# Antibody Fv variants against a fungal cyclin-dependent kinases regulatory subunit

The target was the cyclin-dependent kinases regulatory subunit from Fungi incertae sedis.

Target sequence: MSNSDQRAEDIAAHREEIYYSSRYSDDENEYRHVTLPKQIARWVPEGRLMSEEEWRDLGVQQSAGWEHYMIHAPEPHILLFRREKDYQLKYPNGKPKQSTSSTTTATKAGAVGGLAG

Starting Fv, with heavy (HC) and light (LC) chains each numbered sequentially: VH: QVQLVQSGAEVKKPGASVKVSCKASGYIFIFYIMHWVRQAPGQGLEWMGRIYANSGWTKYAPRLQDRVTMTRDTSTSTVYMELSSLRSEDTAVYYCAREDDDVPMDYWGQGTTVTVSS VL: DVVMTQSPLSLPVTLGQPASISCKSSQSLLYVDREIDLHWFQQRPGQSPRRLIYKVSNRDSGVPDRFSGSGSGTDFTLKISRVEAEDVGVYYCMQSQHDPPTFGQGTRLEIK

In silico complex, binder last:
């Protein structure tokens, strides 16, 4: 069985075992952690943070704006997420590139920007 | 802000099917799970199933899995629940309810009354 | 399936007095490394259910602080410190720890 076949099988079989913590916050950010079962955790890239697409492809299902921001080296199967405090109040439809209000300003800087695009 | 608006009341005969819609607005539809819950007259709440809006993956209550189908249309931000081979005991109010970040049912639709009578 | 048993099923209360609703699960919902997925909902007459409390003790936004939840293992409690007229309705506990999610049978709170 190829690695891509095994990965898809592991995710499909174990995605309902993914544990999602409640949110917690400080003055600037809110946080949460997501605990992967062993069978999915084996597919986490070693030594680097994942993009949103990458951690969603592992079966993590959560709202917009979460950033994988730190590797917890003793327990790398615990994914640490951060986002701006009150994010859902500020950006109920996410930080849009194409929203008629804030995206007009952000479109200049956001998705067409040369860096993060 | 977050709204779940369901289709109108239905009257059906035994053996027919019903398809109830739930249109979501005020949030990014594909990042959330939608549950369906029903309530027979004078009775409690019964979980029917859930659908992942991004993938369309579903999980159904074992007692209903042979008769229930849930689908979604990401272009209209709408979830559908279809129940086939209707019986009088399927008479109920049917609710959609959103799940945010693995905490179920933070927002509920207004409910859709389905009456199954001969 | 996990059976959720509420008591009492009917709860007449004098305005301004406390109320307490018990919810018991047929299996432990306790896990060492995880929060307990036990939630409370309120259904006012003629309305859709509304979530009050999630994961045992967390109040949802807009829920008055006279509502509180507690418990662990198999035994859970919703308390209302001072019942008000707007609290009339049916209260449900629900577990989402084990599939399928299951509700208690409901507790009807009424004003005497």
């Amino acid at each position: 069985m190829s690695n891509s076949d095994q990965r898809a099988e592991d995710i499909a079989a174990h995605r309902e075992e993914i544990y999602y913590s409640s949110r917690y916050s400080d003055d600037e950010n809110e946080y949460r952690h997501v605990t992967l079962p062993k069978q999915i955790a084996r597919w986490v890239p070693e030594g680097r943070l994942m993009s949103e697409e990458e951690w969603r492809d592992l079966g993590v299902q959560q709202s917009a704006g979460w950033e994988h921001y730190m590797i917890h080296a003793p327990e790398p199967h615990i994914l640490l997420f951060r986002r701006e405090k009150d994010y859902q109040l500020k950006y109920p439809n996410g930080k849009p590139k194409q929203s008629t209000s804030s995206t007009t300003t952000a479109t200049k800087a956001g998705a067409v920007g040369g860096l993060a695009g | 802000q977050v709204q779940l608006v369901q289709s109108g009341a239905e009257v059906k005969k035994p053996g027919a099917s019903v398809k109830v819609s739930c249109k979501a607005s005020g949030y990014i539809f594909i990042f959330y799970i939608m549950h369906w819950v029903r309530q027979a007259p004078g009775q409690g709440l019964e979980w029917m199933g859930r659908i992942y809006a991004n993938s369309g993956w579903t999980k159904y209550a074992p007692r209903l899995q042979d008769r229930v189908t849930m689908t979604r249309d990401t272009s209209t931000s709408t979830v559908y629940m279809e129940l086939s081979s209707l019986r009088s005991e399927d008479t109920a109010v049917y609710y959609c309810a959103r799940e945010d970040d693995d905490v179920p049912m933070d927002y509920w639709g207004q409910g859709t009354t389905v009456t199954v009578s001969s | 399936d996990v059976v959720m048993t509420q008591s009492p099923l009917s709860l007449p209360v004098t305005l301004g007095q406390p109320a307490s609703i018990s919810c018991k699960s047929s299996q432990s919902l306790l896990y060492v490394d995880r929060e307990i997925d036990l939630h409370w909902f309120q259904q006012r007459p003629g309305q859709s259910p509304r979530r009050l409390i999630y994961k045992v003790s967390n109040r949802d936004s807009g829920v008055p602080d006279r509502f509180s939840g507690s418990g662990s293992g198999t035994d859970f409690t919703l308390k209302i410190s001072r019942v008000e007229a707007e609290d009339v309705g049916v209260y449900y506990c629900m577990q989402s720890q084990h599939d399928p999610p299951t509700f208690g049978q409901g507790t009807r709170l009424e004003i005497k």

All structures and effects on binding were computational predictions, not measurements.

1. The first candidate carried LC R34->F in CDR-L1, where the arginine had rested against target Y19. It was predicted to bind far more weakly than the starting design, which remained the current lead. No reliable binding pose emerged, so the cause was unclear, though a rigid, uncharged ring may have been a poor substitute for the long, flexible arginine.

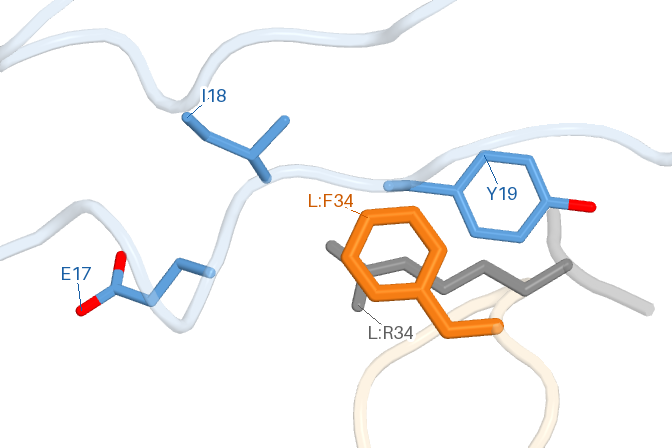
LC R34->F beside target E17, I18 and Y19, with the old side chain in gray, the new one in orange and target residues in blue. The close-ups each come from a single predicted structure, whose polar contacts are dashed; the text follows the consensus of the predictions, so the two can differ.

2. HC Y32->Q + D101->T changed CDR-H1 and CDR-H3 together. The tyrosine had contacted target S63 and hydrogen-bonded to Q88, while the aspartate had formed salt bridges with target R23 and R32, hydrogen-bonded to S63 and touched Q62. The pair ranked far lower than the current lead. The Fv could not be placed with confidence. Removing a negative charge from among target arginines was a plausible cause, but neither swap was tested alone.

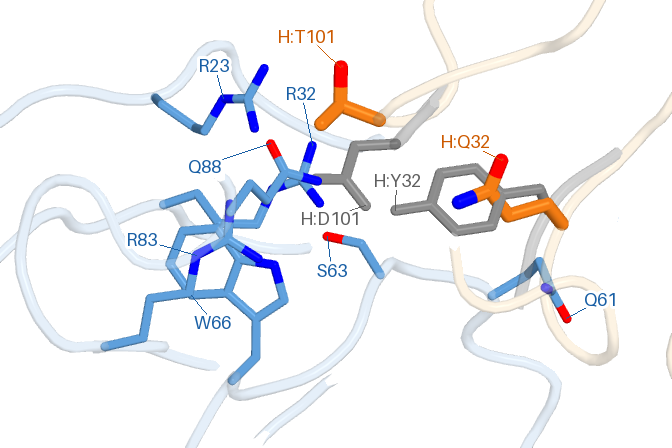
HC Y32->Q + D101->T, laid onto the earlier pose, with target R23, R32, S63 and Q88.

3. HC Y27->G removed a CDR-H1 side chain from a residue whose backbone had hydrogen-bonded to target N93. The swap was predicted to diminish binding, and the modelled pose was uncertain. Glycine can make the same backbone bond, so the tyrosine may have served to hold the loop in shape.

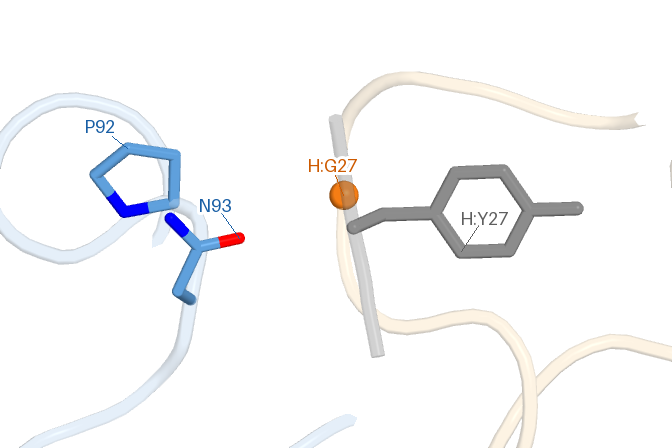
HC Y27->G near target P92 and N93.

4. In CDR-H2, HC W57->S replaced a tryptophan that had lain against R15 in a target helix. Predicted binding was about the same, and the current lead was kept. The serine only grazed target R15, and HC K59 lost its salt bridge to target E16, suggesting that neither the large ring nor that bridge was essential.

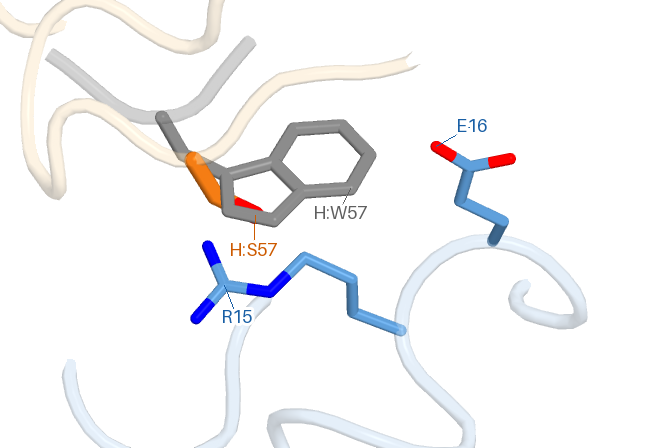
HC W57->S with target R15 and E16.

5. HC Y27->E + D100->Y altered the residue whose backbone had bonded to target N93, along with a CDR-H3 aspartate that had paired with target R23 and hydrogen-bonded to Q88. This candidate was predicted to bind much more weakly. It gave no dependable pose. A loosened CDR-H1 or a bulky ring crowding CDR-H3 could each have contributed.

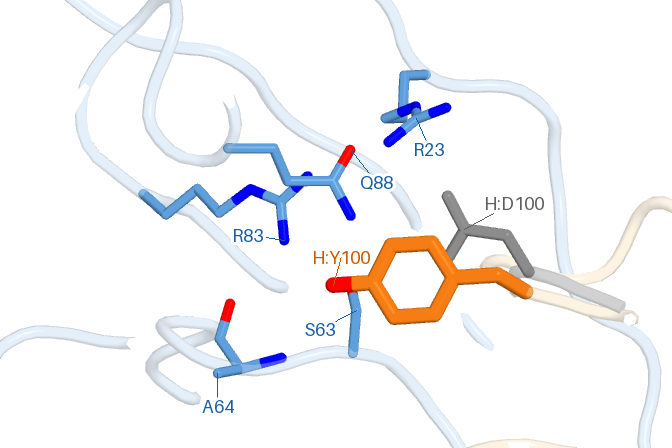
HC D100->Y, laid onto the earlier pose, among target R23, S63, A64, R83 and Q88.

6. HC G26->L + Y27->D changed neighbours in CDR-H1. The glycine had brushed target P92 and N93, and the tyrosine's backbone had bonded to N93. The candidate ranked lower than the current lead. Its contacts could not be read reliably, but the result fitted a loop-supporting role for the tyrosine, with the leucine's share unknown.

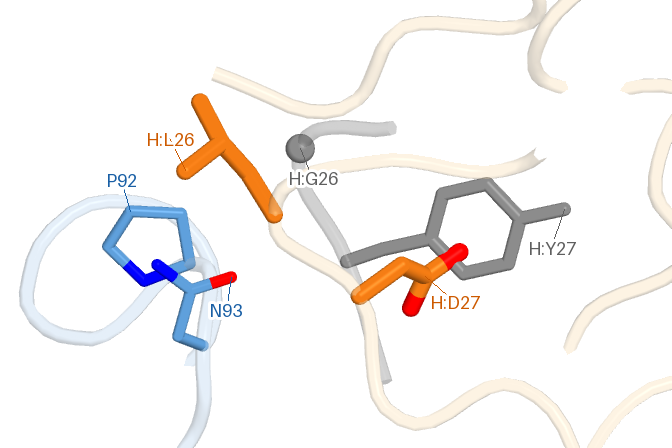
HC G26->L + Y27->D beside target P92 and N93.

7. HC F31->Y + Y32->H exchanged adjacent rings in CDR-H1. The phenylalanine had sat against target R56, S63 and A64, with a backbone hydrogen bond to Q61, and the tyrosine had engaged target S63 and Q88. The pair was predicted to boost binding greatly and became the current lead. HC Y31 kept the phenylalanine's contacts, while HC H32 met the target only lightly. HC D101 gained a salt bridge to target R83 but left target Q62, and HC N54 lost its bond to target Q61. The loops may have settled better against the arginine-rich surface, though neither swap could be credited alone.

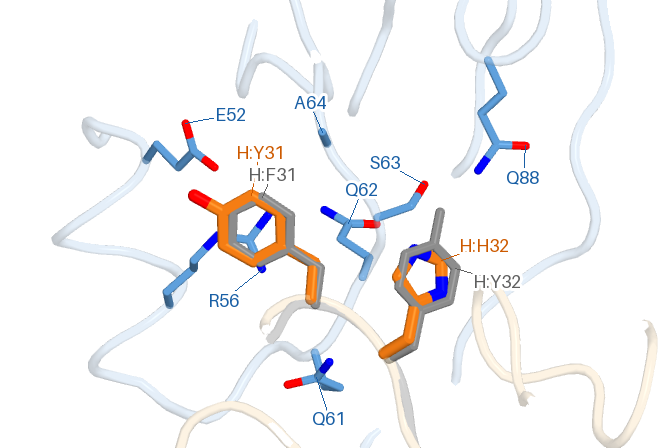
HC F31->Y + Y32->H with target R56, Q61, S63, A64 and Q88.

8. LC E35->D shortened a CDR-L1 glutamate that had hydrogen-bonded to target Y19 and S22 and leaned on S22. It ranked level with the current lead and was not carried forward. The aspartate retained the backbone bond to target Y19 and the hydrogen bonds to S22, so the extra reach of glutamate appeared unnecessary.

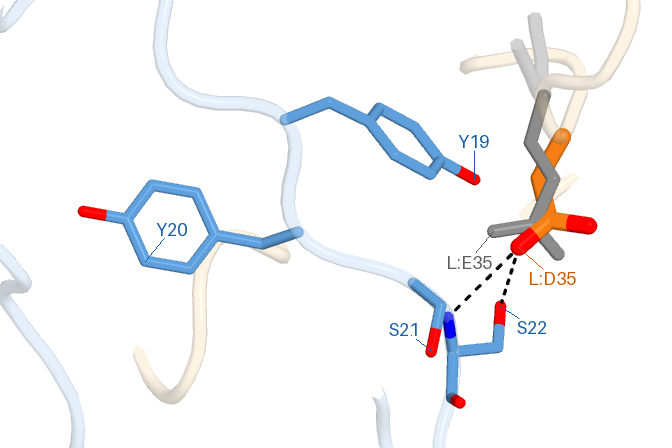
LC E35->D along target Y19, Y20, S21 and S22.

9. HC H32->T replaced the histidine, which had only skimmed target Q61, S63 and Q88. This candidate was predicted to bind more weakly. The threonine's backbone bonded to target Q61, but HC D100 and D101 both lost their salt bridges to target R23, and HC D101 lost a hydrogen bond to target W66. Those losses were not necessarily the cause, as a small, branched side chain may simply have supported the neighbouring loops less well than a ring.

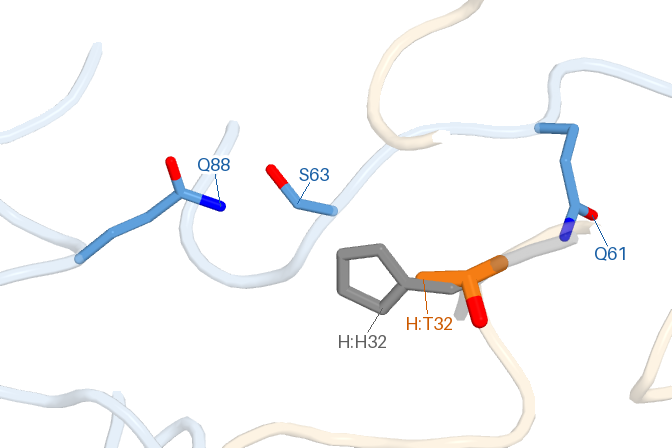
HC H32->T near target Q61, S63 and Q88.

10. LC E35->A removed the carboxylate that had hydrogen-bonded to target Y19 and S22. Predicted binding was essentially unchanged, and the current lead stayed. The alanine kept only the backbone bond to target Y19, and LC K55 lost its bond to the backbone of target Y20. Meanwhile, HC Y31 gained a hydrogen bond to target E52 and HC H32 settled against target S63. Either the glutamate's side-chain bonds added little or these gains offset them.

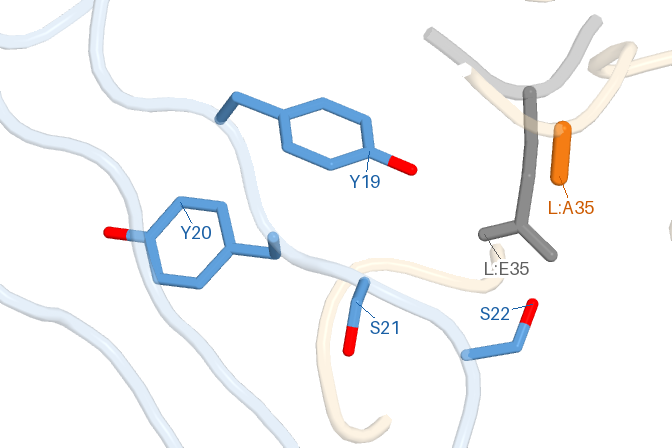
LC E35->A beside target Y19, Y20, S21 and S22.

11. In CDR-H3, HC D102->G removed an aspartate that had pressed against target Y20. The candidate ranked higher and became the current lead. The glycine hardly reached target Y20, but HC Y52 now contacted target R15, and HC H32 lay against target S63 and took over the backbone bond to target Q61 from HC Y31. Glycine may have relaxed the loop, or spared it the cost of partly burying a charge with no partner.

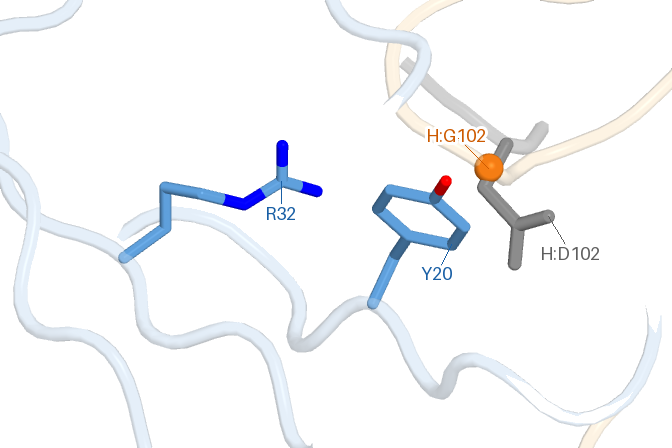
HC D102->G with target Y20 and R32.

12. HC H32->S + LC E35->F changed both chains. The histidine had engaged target Q61 and S63, and the glutamate target Y19 and S22. Together the swaps were predicted to diminish binding sharply. The serine kept the backbone bond to target Q61 but lost the S63 contact, while the phenylalanine lay against target Y19, keeping its backbone bond there and giving up S22. HC Y52 lost its bond to target E16, and HC D100 its bridge to target R23. Losing the ring at HC 32 may have hurt again, but the swaps were not separated.

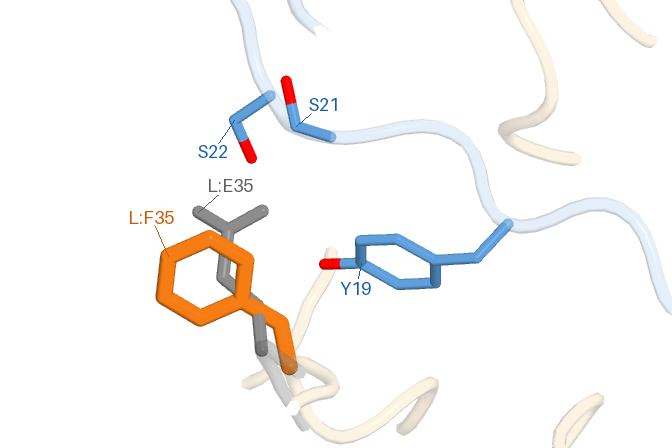
LC E35->F near target Y19, S21 and S22.

13. LC E35->V put a branched, nonpolar residue in place of the glutamate bonded to target Y19 and S22. It ranked lower than the current lead. The valine lost those contacts, including the backbone bond, and instead touched G117 at the end of the target. Since alanine had been tolerated, branching close to the backbone seemed a likelier cause than loss of charge.

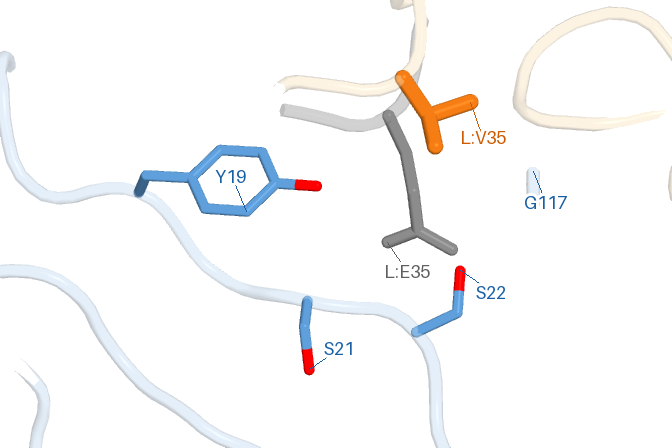
LC E35->V with target Y19, S21, S22 and G117.

14. HC S55->D replaced a CDR-H2 serine that had made only glancing contact with target R15. The candidate was predicted to bind more tightly and became the current lead. The aspartate formed a salt bridge with target R15, and HC W57 came to rest against the same arginine, although HC N54 lost a hydrogen bond to target Q61. Giving the nearby positive charge a partner probably explained the gain.

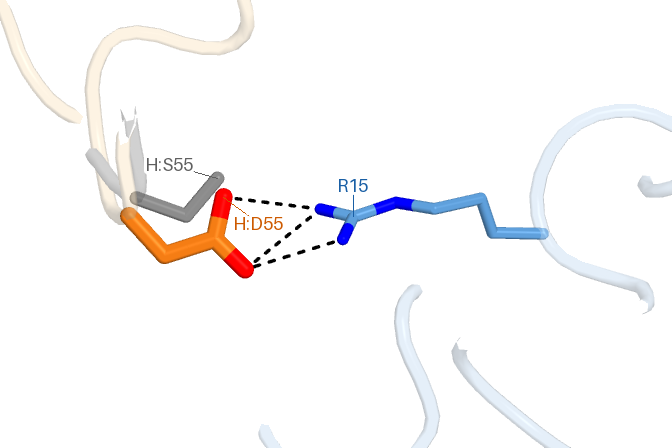
HC S55->D beside target R15.

15. HC D100->Q put a neutral amide in place of the aspartate that had paired with target R23 and hydrogen-bonded to Q88. It ranked about the same, so the current lead was retained. The glutamine kept the bond to target Q88 and contacted S63. HC D101 lost its bridge to target R23, its backbone bond to R32 and its bond to W66, but touched Q62, while HC Y31 bonded to target E52. The new contacts may have compensated, and pairing with target R23 appeared dispensable.

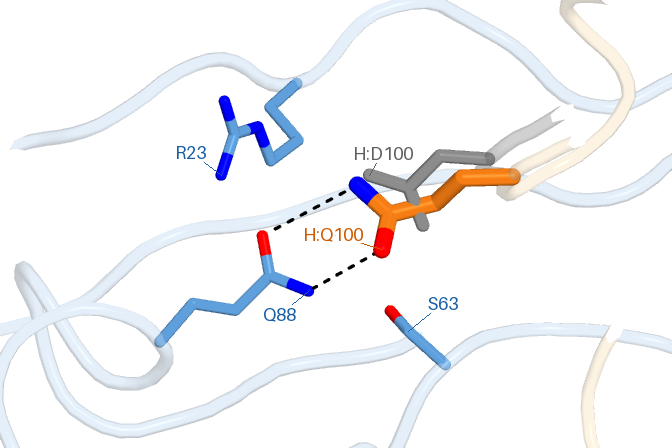
HC D100->Q among target R23, S63 and Q88.

The best design overall was candidate 14, which carried HC F31->Y + Y32->H + S55->D + D102->G. It was predicted to bind far more tightly than the start, with a confidently modelled interface.

Final sequence: VH: QVQLVQSGAEVKKPGASVKVSCKASGYIFIYHIMHWVRQAPGQGLEWMGRIYANDGWTKYAPRLQDRVTMTRDTSTSTVYMELSSLRSEDTAVYYCAREDDGVPMDYWGQGTTVTVSS VL: DVVMTQSPLSLPVTLGQPASISCKSSQSLLYVDREIDLHWFQQRPGQSPRRLIYKVSNRDSGVPDRFSGSGSGTDFTLKISRVEAEDVGVYYCMQSQHDPPTFGQGTRLEIK

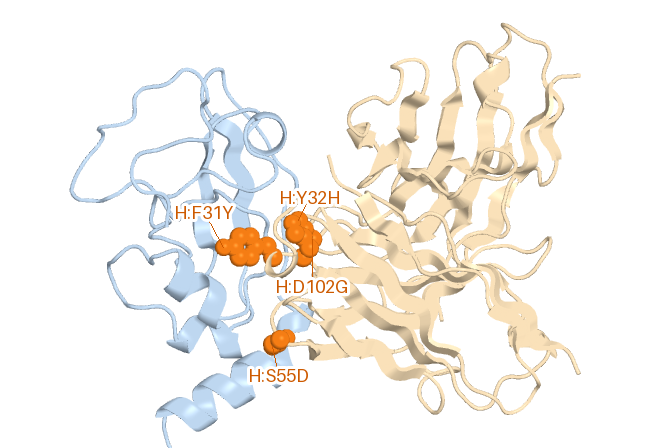
The whole final complex, with the target in pale blue, the binder in pale orange and the side chains that differ from the start as orange spheres.

Against this target, the predictions favored an interface carried mainly by the heavy chain, with acidic side chains placed where they could pair with arginines. HC D101 sat among target R23, R32 and R83, and HC D55 met target R15, next to the bridge from HC R50 to target E16. Acid was not needed everywhere: glycine ranked above an unpaired aspartate at HC 102, and glutamine sufficed at HC 100.

In CDR-H1, the predictions favored rings, with tyrosine at HC 27 and the HC Y31 and H32 pair over target R56, Q61, S63 and A64. The ring at HC 57 appeared optional. Beside target Y19, they favored keeping arginine at LC 34 and accepted glutamate, aspartate or alanine at LC 35.

The single swaps to avoid, by prediction, were glycine at HC 27, threonine at HC 32, phenylalanine at LC 34 and valine at LC 35. Others, including acids at HC 27, tyrosine at HC 100 and threonine at HC 101, ranked lower only as parts of pairs, so the case against each was less certain.